# Binding a CBS domain protein along its Arg-Val-Pro-Val-Met stretch

An arginine on a surface loop marks one end of this site on a CBS domain-containing protein from Nitrospirota. A hydrophobic Val-Pro-Val-Met stretch follows it, and a nearby helix mixes charged and nonpolar side chains. All structures and binding effects described here came from computation, not measurement.

Target sequence: MKVKSQEVGQIRLAKPRFVKEYESAFDIAAELLDSGHAAIPVVTREGRVIGMVNDRDLLRVLPGPRRLEEIKAKEIMSRVPVMIDEETSLAEASKIMEDLQLQRLPVVREGILIGTITRHDLLRARLDWGMGVWE

Starting 76-residue minibinder: KKLYLVFYIESLEDAPEYFEVGARLLKRVSDPSLKERFDELREEYRENAGSLDFEEFAAELKSIMDEVVEAYNAAR

In silico complex, binder last:
């Protein structure tokens, strides 16, 4: 009998995409375009999540007088990053996304980014539950 | 220990984003006293933004947001 996944840390998550706090708005734009994501976490050198930057944040500074290469991630990031730990149940993650109207959440282990969970990941895990397969 | 929020405020203009998140979390919390204190701080911000001391306000906002997150996690 195989053990059924109940926690975020027990399912396969896409490799985390992020930018460092000292990286530029130009670097952020490149990462968003390359990944196709609408938002990306900002982390410290140690990998701790401290913010989020979305395409709207970039659009706000794009027409301004400063060069994108001179604007740091920490200057434009959202200050209210919401995240979950790997022990969070899939049901809890789903509820948090609903309550906060989020499509994805950074997943951390002791504050360090280890992945990102999306509504698609939750759906996939739900469908795999009946087969008893661990990721 | 489930939902985490990093508090990083640099100016009074950052406050609305915190209030928006806090209000969403409070919809799942049965604590009228906390909700009242949260609403009172939001109203103080709305009425007095031009005269608020940033350091004092940021400390109050952090305190309330910490309580809101704790209550949200406990309600789960």
């Amino acid at each position: 009998m195989k053990v059924k996944s109940q926690e975020v840390g027990q399912i396969r998550l896409a490799k985390p995409r992020f930018v460092k706090e000292y990286e530029s708005a130009f670097d952020i734009a490149a990462e968003l375009l390359d990944s196709g994501h609408a938002a990306i976490p900002v982390v410290t050198r140690e990998g701790r999540v401290i913010g989020m930057v979305n395409d709207r944040d970039l659009l706000r500074v794009l027409p301004g007088p400063r060069r994108l290469e001179e604007i740091k991630a920490k200057e434009i990031m959202s200050r209210v990053p919401v995240m979950i730990d790997e022990e969070t149940s899939l049901a809890e993650a789903s509820k948090i996304m609903e309550d906060l109207q989020l499509q994805r959440l950074p997943v951390v282990r002791e504050g360090i980014l280890i992945g990102t969970i999306t509504r698609h990941d939750l759906l996939r895990a739900r469908l795999d539950w009946g087969m008893g397969v661990w990721e | 220990k489930k939902l985490y929020l990093v508090f990083y405020i640099e100016s009074l203009e950052d406050a609305p984003e915190y209030f928006e998140v806090g209000a969403r979390l409070l919809k799942r919390v049965s604590d009228p006293s906390l909700k009242e204190r949260f609403d009172e701080l939001r109203e103080e911000y709305r009425e007095n933004a031009g005269s608020l001391d940033f350091e004092e306000f940021a400390a109050e906002l952090k305190s309330i947001m910490d309580e809101v997150v704790e209550a949200y996690n406990a309600a789960r």

The binder laid its N-terminal loop along the target from Arg79 to Asp85. Its first helix reached target Val80, Asp99 and Leu100, and its C-terminal end met the target helix between Glu92 and Asp99. Every mutation was made in the binder, starting from the best design so far.

## The N-terminal loop and the surroundings of target Arg79

Round 1 tried Glu10Phe, replacing a loop glutamate that formed a salt bridge with target Arg79. The modelled interaction stayed about the same, and the mutation was not kept. Phe10 lay against that arginine, so packing may have made up for the lost charge pair.

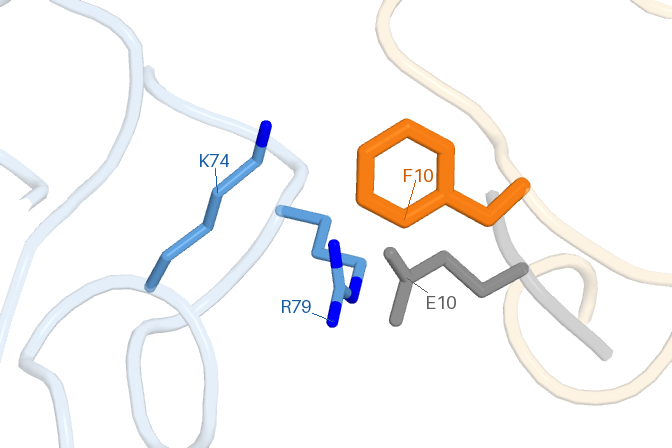
Glu10Phe near target Lys74 and Arg79, with the old side chain gray, the new one orange and target residues blue. Here and below, any dashes link polar atoms that lie close in one sampled model; the text goes by what most predictions agree on, which may be fewer bonds.

Round 2 combined Lys2Arg and Tyr4Gln. Lys2 had touched target Glu92 and made a backbone hydrogen bond with Asp85, while Tyr4 had covered target Met83, Ile84 and Asp85. The pair was predicted to strengthen binding and was carried forward. Arg2 traded its backbone bond for a salt bridge with Glu92. Gln4 kept only the packing and backbone pairing with Met83. The new charge pair may have helped, but neither mutation was tested alone.

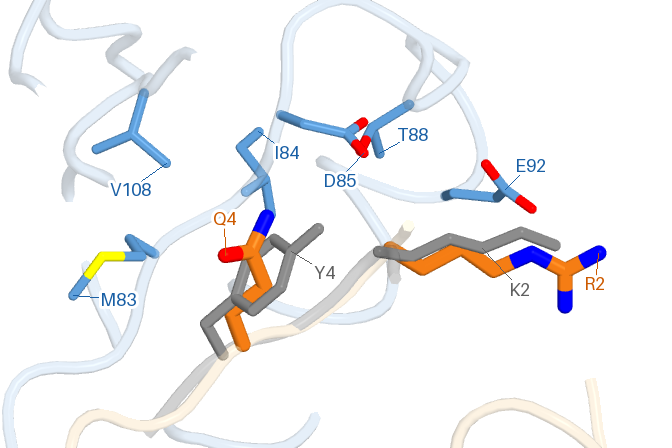
Lys2Arg and Tyr4Gln near target Met83, Ile84, Asp85 and Glu92.

Leu5Pro, Glu10Gln and Tyr72Ser made up round 3. Leu5 had rested on target Val80, and Glu10 had paired with target Lys74 and Arg79. Tyr72, in the third helix, had packed on target Ile96 and Asp99, hydrogen-bonding to the latter. The calculation strongly disfavored this variant and could not place it reliably. Proline may have distorted the loop, or serine may have been too small to replace the ring.

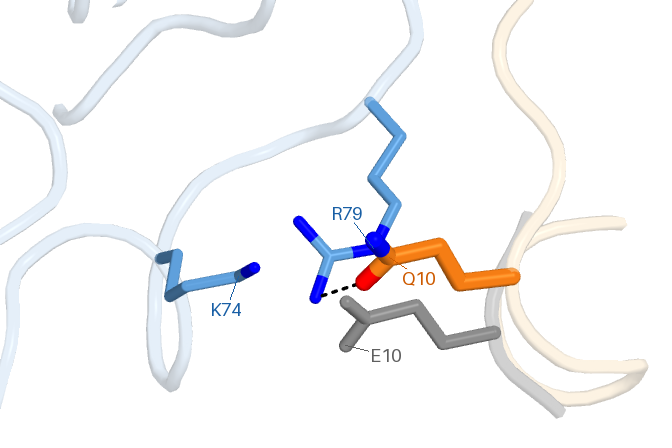
Glu10Gln near target Lys74 and Arg79.

Round 4 paired Glu10Met, at the same salt-bridging position, with Arg24Lys in the first helix. Arg24 had lain against target Leu100, hydrogen-bonding to its backbone and to Gln101. Predicted binding hardly moved, and neither mutation was retained. Met10 packed on Arg79, again suggesting that an acid was optional there. Lys24 preserved the arginine's contacts apart from the backbone bond.

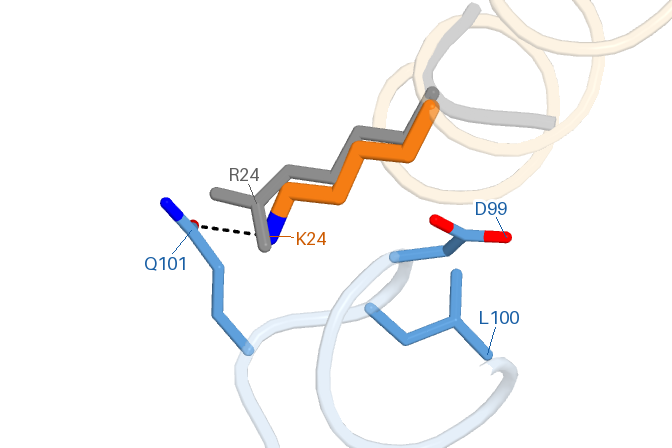
Arg24Lys near target Asp99, Leu100 and Gln101.

In round 5, Asp14Glu lengthened an acid at the start of the first helix that had packed and formed a salt bridge with target Arg79. The calculation showed no real preference, so aspartate stayed. Glu14 touched the arginine without the salt bridge, which suggests that this pairing contributed little.

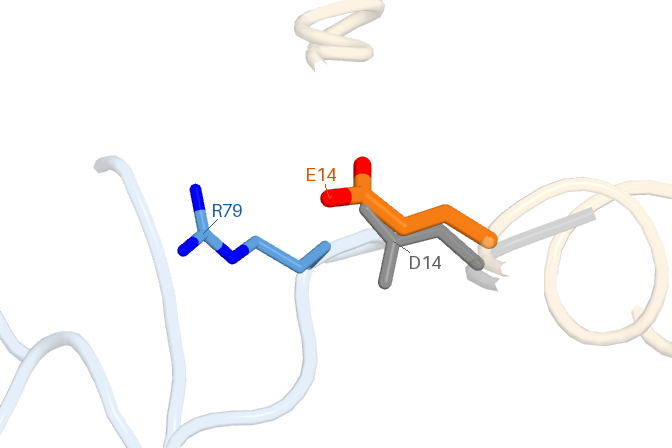
Asp14Glu beside target Arg79.

Round 6 introduced Val6Pro. The valine had packed on target Pro81 and Met83 and formed a backbone hydrogen bond with Pro81. The modelled interaction got stronger, making this the best design so far. Pro6 kept the packing, though proline has no amide hydrogen to donate. Binder Leu5 gained contact with Pro81 and Val82, and Tyr8 bonded to the backbone of target Val49. The rigid ring may have held the loop in a shape that suited this surface.

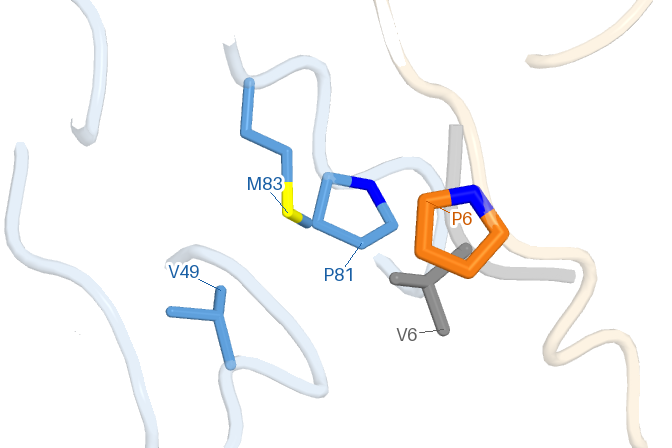
Val6Pro near target Val49, Pro81 and Met83.

## The target helix and its neighboring loops

Round 7 tested Arg24Tyr with Arg28Glu. Arg24 had engaged target Leu100 and Gln101, and Arg28 had formed a salt bridge with target Asp99 while sitting near the like-charged Lys95. The variant was expected to be a much weaker binder and was dropped. Tyr24 lost the bond to the Leu100 backbone but kept the other contacts. Glu28 paired with Lys95 yet placed negative charge beside Asp99, a plausible cost that could not be separated from the tyrosine's effect.

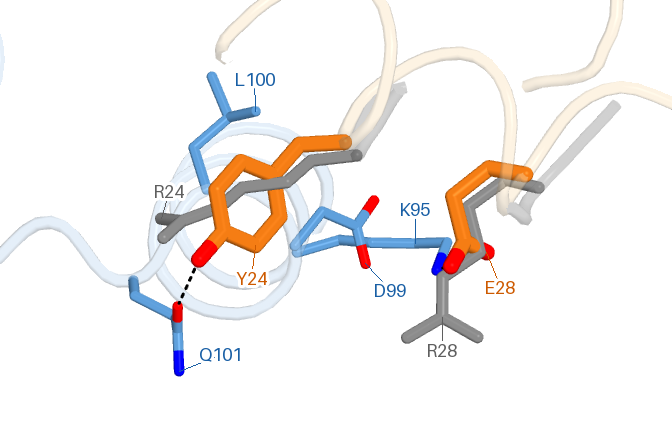
Arg24Tyr and Arg28Glu near target Lys95, Asp99, Leu100 and Gln101.

Round 8 brought together Leu3Gln, Glu10Tyr and Leu25Arg. Leu3 had packed on target Val82 and Ile96, Glu10 had paired with Arg79, and Leu25 had touched target Leu100. By the model, this design was far less likely to bind, and no dependable complex emerged. Since position 10 had already accepted an aromatic ring, polar groups in place of the leucines were the likelier cause.

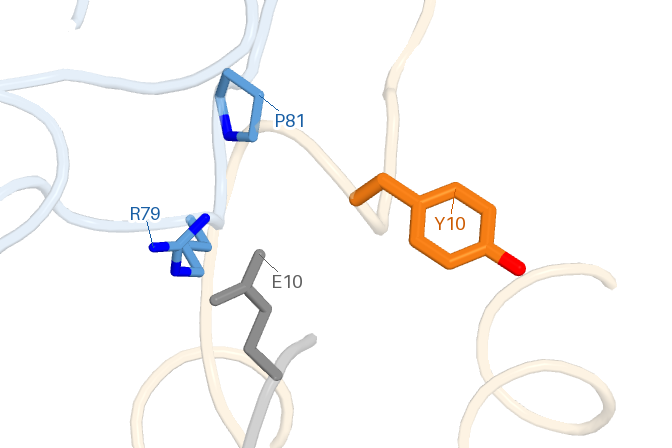
Glu10Tyr near target Arg79 and Pro81, with the variant laid onto the earlier design's pose.

Arg2Val, Tyr18Ala and Tyr72Leu followed in round 9. Arg2 had paired with target Glu92, Tyr18 had packed on target Val80 and bonded to the Arg79 backbone, and Tyr72 had met Ile96 and Asp99. Predicted binding weakened sharply, leaving the binder's position uncertain. None of the new side chains could hydrogen-bond, and all were smaller, so the damage may have been spread across the interface.

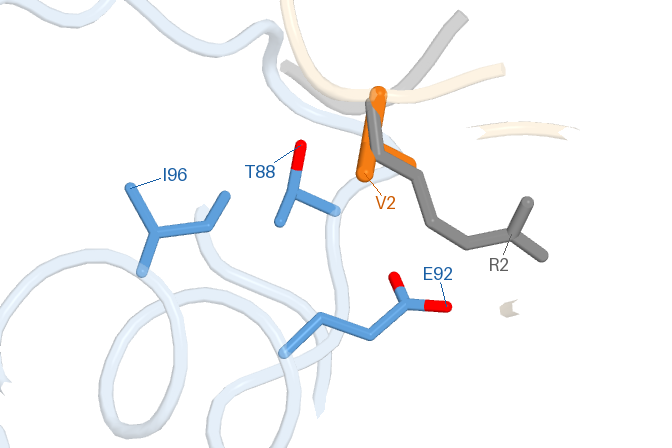
Arg2Val near target Thr88, Glu92 and Ile96.

## Both ends of the binder and the hydrophobic stretch

Round 10 made only Lys1Ser, at a terminal residue that had just grazed target Asp85. The calculation was indifferent, and the mutation was set aside. Serine made equally faint contact, as might be expected at a loosely held chain end.

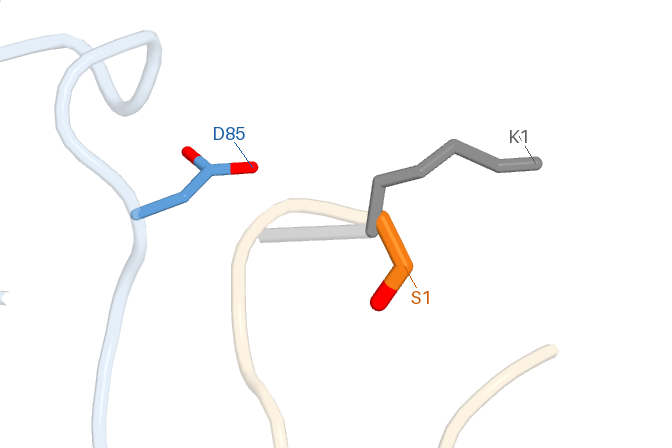
Lys1Ser beside target Asp85.

Round 11 tested Leu5Ile, where leucine had spanned target Val80, Pro81 and Val82. The variant was expected to bind about as well and was not adopted. Ile5 touched only Val82, and binder Tyr8 lost its bond to the Val49 backbone. Apparently either branched hydrophobic side chain could serve here.

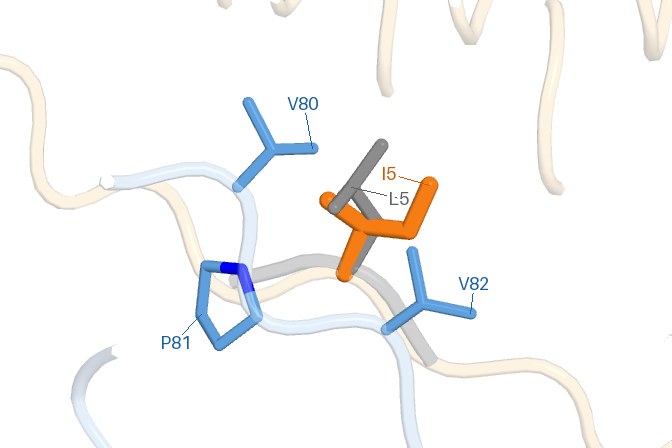
Leu5Ile against target Val80, Pro81 and Val82.

Round 12 combined Tyr8Gly, Arg24Glu and Tyr72Phe. Tyr8 had packed on target Ile50 and Pro81 and bonded to Val49. Arg24 had hydrogen-bonded to target Leu100 and Gln101, and Tyr72 to Asp99. The modelled interaction became far weaker. Gly8 made no lasting contact, and Glu24 only brushed Leu100. Phe72 packed on Asp99 and Leu100 but had no hydroxyl to donate. The lost hydrogen bonds along the target helix were one possible explanation, and a floppier loop was another.

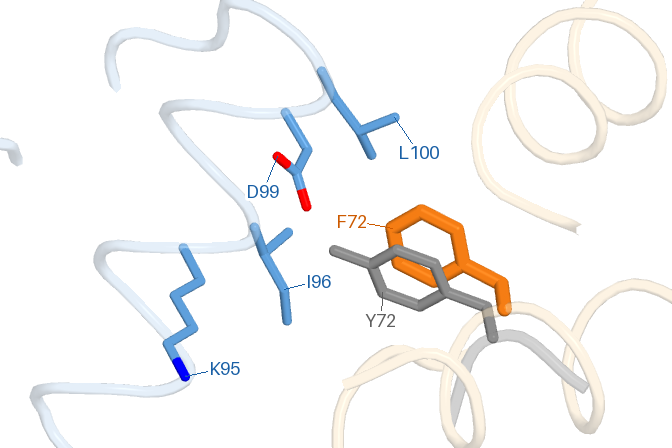
Tyr72Phe near target Lys95, Ile96, Asp99 and Leu100.

In round 13, Leu5Ile was joined by Leu25Lys and Tyr72Phe. The original residues had contacted the target's Val80 to Val82 stretch, Leu100, and Ile96 and Asp99, respectively. This set was heavily disfavored by the calculation, which found no convincing arrangement. Leu5Ile had been neutral alone, so suspicion fell on the charge next to Leu100, the missing hydroxyl, or both.

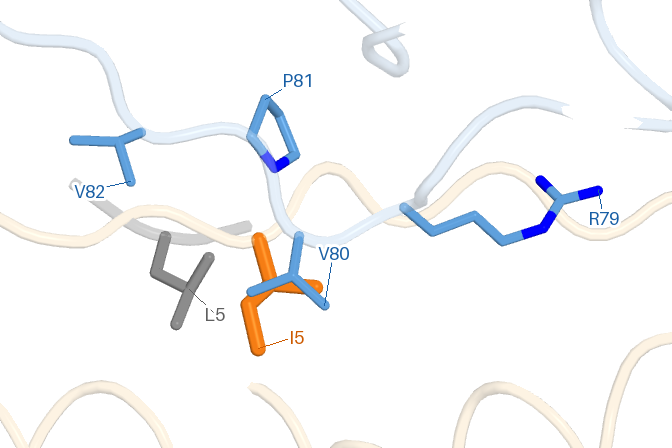
Leu5Ile near target Arg79, Val80, Pro81 and Val82.

Round 14 tried Arg2Val, Pro6Leu and Arg28Asn. The arginines had formed salt bridges with target Glu92 and Asp99, and Pro6 had sat on Pro81 and Met83. The combination was predicted to weaken binding greatly. Val2 touched target Thr88 and Glu92, Leu6 shifted to Ile50 and Pro81, and Asn28 still reached Asp99. That packing probably could not compensate for losing the charge pairs and the proline's rigidity together.

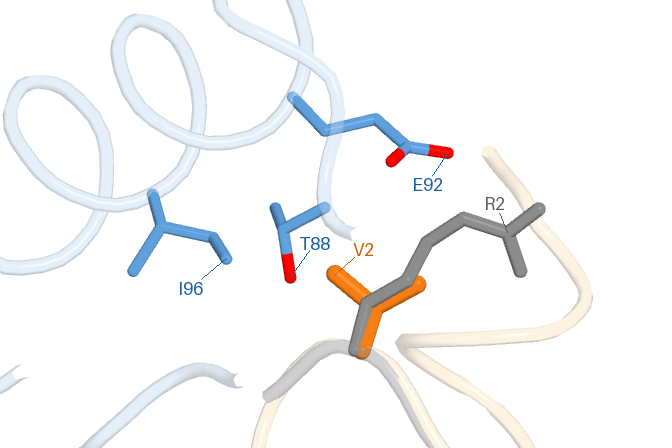
Arg2Val near target Thr88, Glu92 and Ile96.

Round 15 paired Tyr8Lys with Arg28Leu, replacing the ring on target Ile50 and Pro81 and the salt bridge to target Asp99. The design was less likely to bind, by the model, and was discarded. Lys8 found no steady partner, while Leu28 simply packed on Asp99. Binder Tyr18 also lost its bond to the Arg79 backbone. Leaving Asp99 without its countercharge may have contributed.

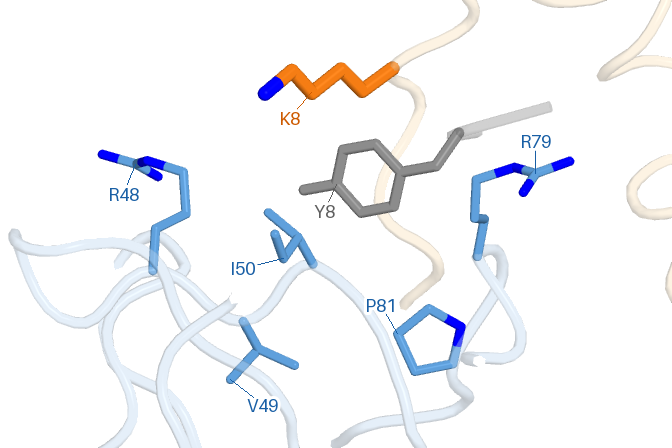
Tyr8Lys near target Arg48, Val49, Ile50, Arg79 and Pro81.

Round 16 combined Lys1Ser, Leu5Ile and Asp14Pro. Lys1 had made little contact with target Asp85, Leu5 had covered Val80 to Val82, and Asp14 by then only skimmed Arg79. The variant was expected to be a stronger binder, and all three mutations were kept. Ser1 made a backbone hydrogen bond to Asp85, Ile5 touched Val82, and Pro14 packed on Arg79, which gained a salt bridge with binder Glu13. The first two mutations had each been neutral alone, pointing to the proline or to a joint effect. Proline fits well at the start of a helix and may have steadied this one.

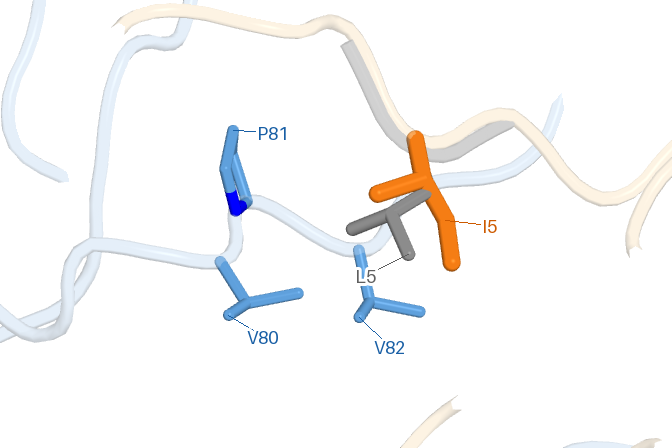
Leu5Ile beside target Val80, Pro81 and Val82.

Round 17 tested Tyr8Ser, when the tyrosine touched only target Ile50. The modelled interaction was essentially unchanged, and tyrosine remained. Ser8 made no sustained contact, suggesting that the ring added little in this design. Its removal may therefore not have been the main problem in rounds 12 and 15, although it had made more contacts then.

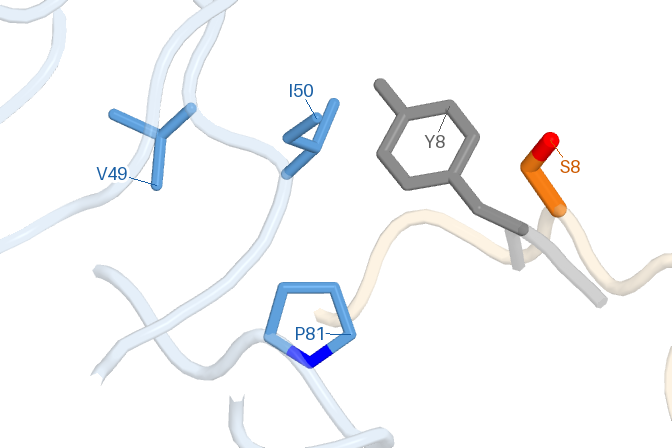
Tyr8Ser near target Val49, Ile50 and Pro81.

Round 18 altered both termini with Ser1Gly and Arg76Asn. Ser1 had bonded through its backbone to target Asp85, and Arg76 had paired with target Glu92 near the like-charged Lys95. The calculation rated the variant about level, so it was not taken forward. Gly1 bonded to Glu92 instead, and Asn76 packed on Lys95. Relief of repulsion may have offset the lost salt bridge.

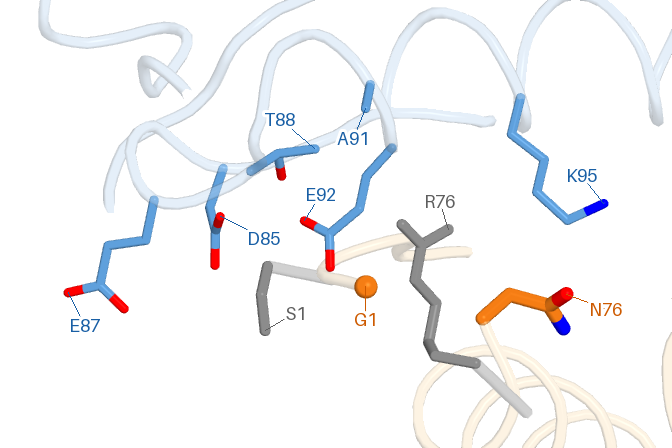
Ser1Gly and Arg76Asn near target Asp85, Glu92 and Lys95.

## What the target asks of a binder

The best design overall came from round 16 and carried Lys1Ser, Lys2Arg, Tyr4Gln, Leu5Ile, Val6Pro and Asp14Pro. It had a confidently modelled interface and was predicted to bind far more strongly than the starting design.

Final sequence: SRLQIPFYIESLEPAPEYFEVGARLLKRVSDPSLKERFDELREEYRENAGSLDFEEFAAELKSIMDEVVEAYNAAR

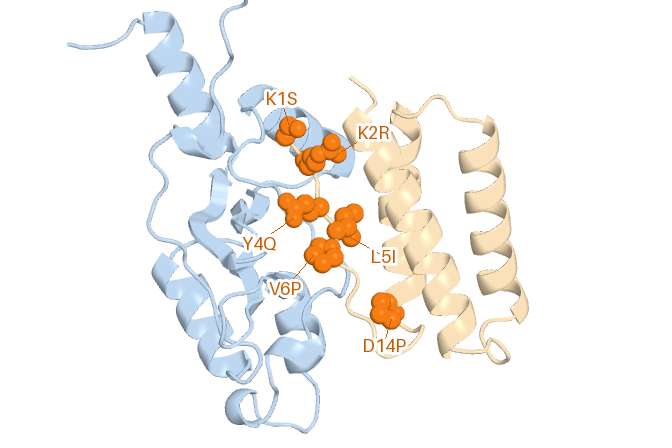
The final complex, with the target pale blue, the binder pale orange and side chains that differ from the start shown as orange spheres.

The predictions favored a binder loop that paired its backbone with target Met83 at position 4, with leucine or isoleucine at 5 and proline at 6 covering the hydrophobic stretch. Proline at 14, beside target Arg79, was also part of a favored combination. Arg2 arrived with a predicted gain, although its Glu92 salt bridge was absent from the final model. Positions 1, 8, 10 and 76 looked tolerant.

Elsewhere, the predictions favored keeping binder Leu3 on target Ile96, Leu25 on Leu100 and Tyr18 against Val80. Target Gln101 was served by arginine or lysine at 24, and Asp99 by the charge of Arg28 and the hydroxyl of Tyr72. The changes to avoid were polar residues at 3 or 25, acids at 24 or 28, proline at 5, and loss of Tyr18, Arg28 or Tyr72. Each of these was disfavored only alongside other mutations, so its individual cost remained an inference.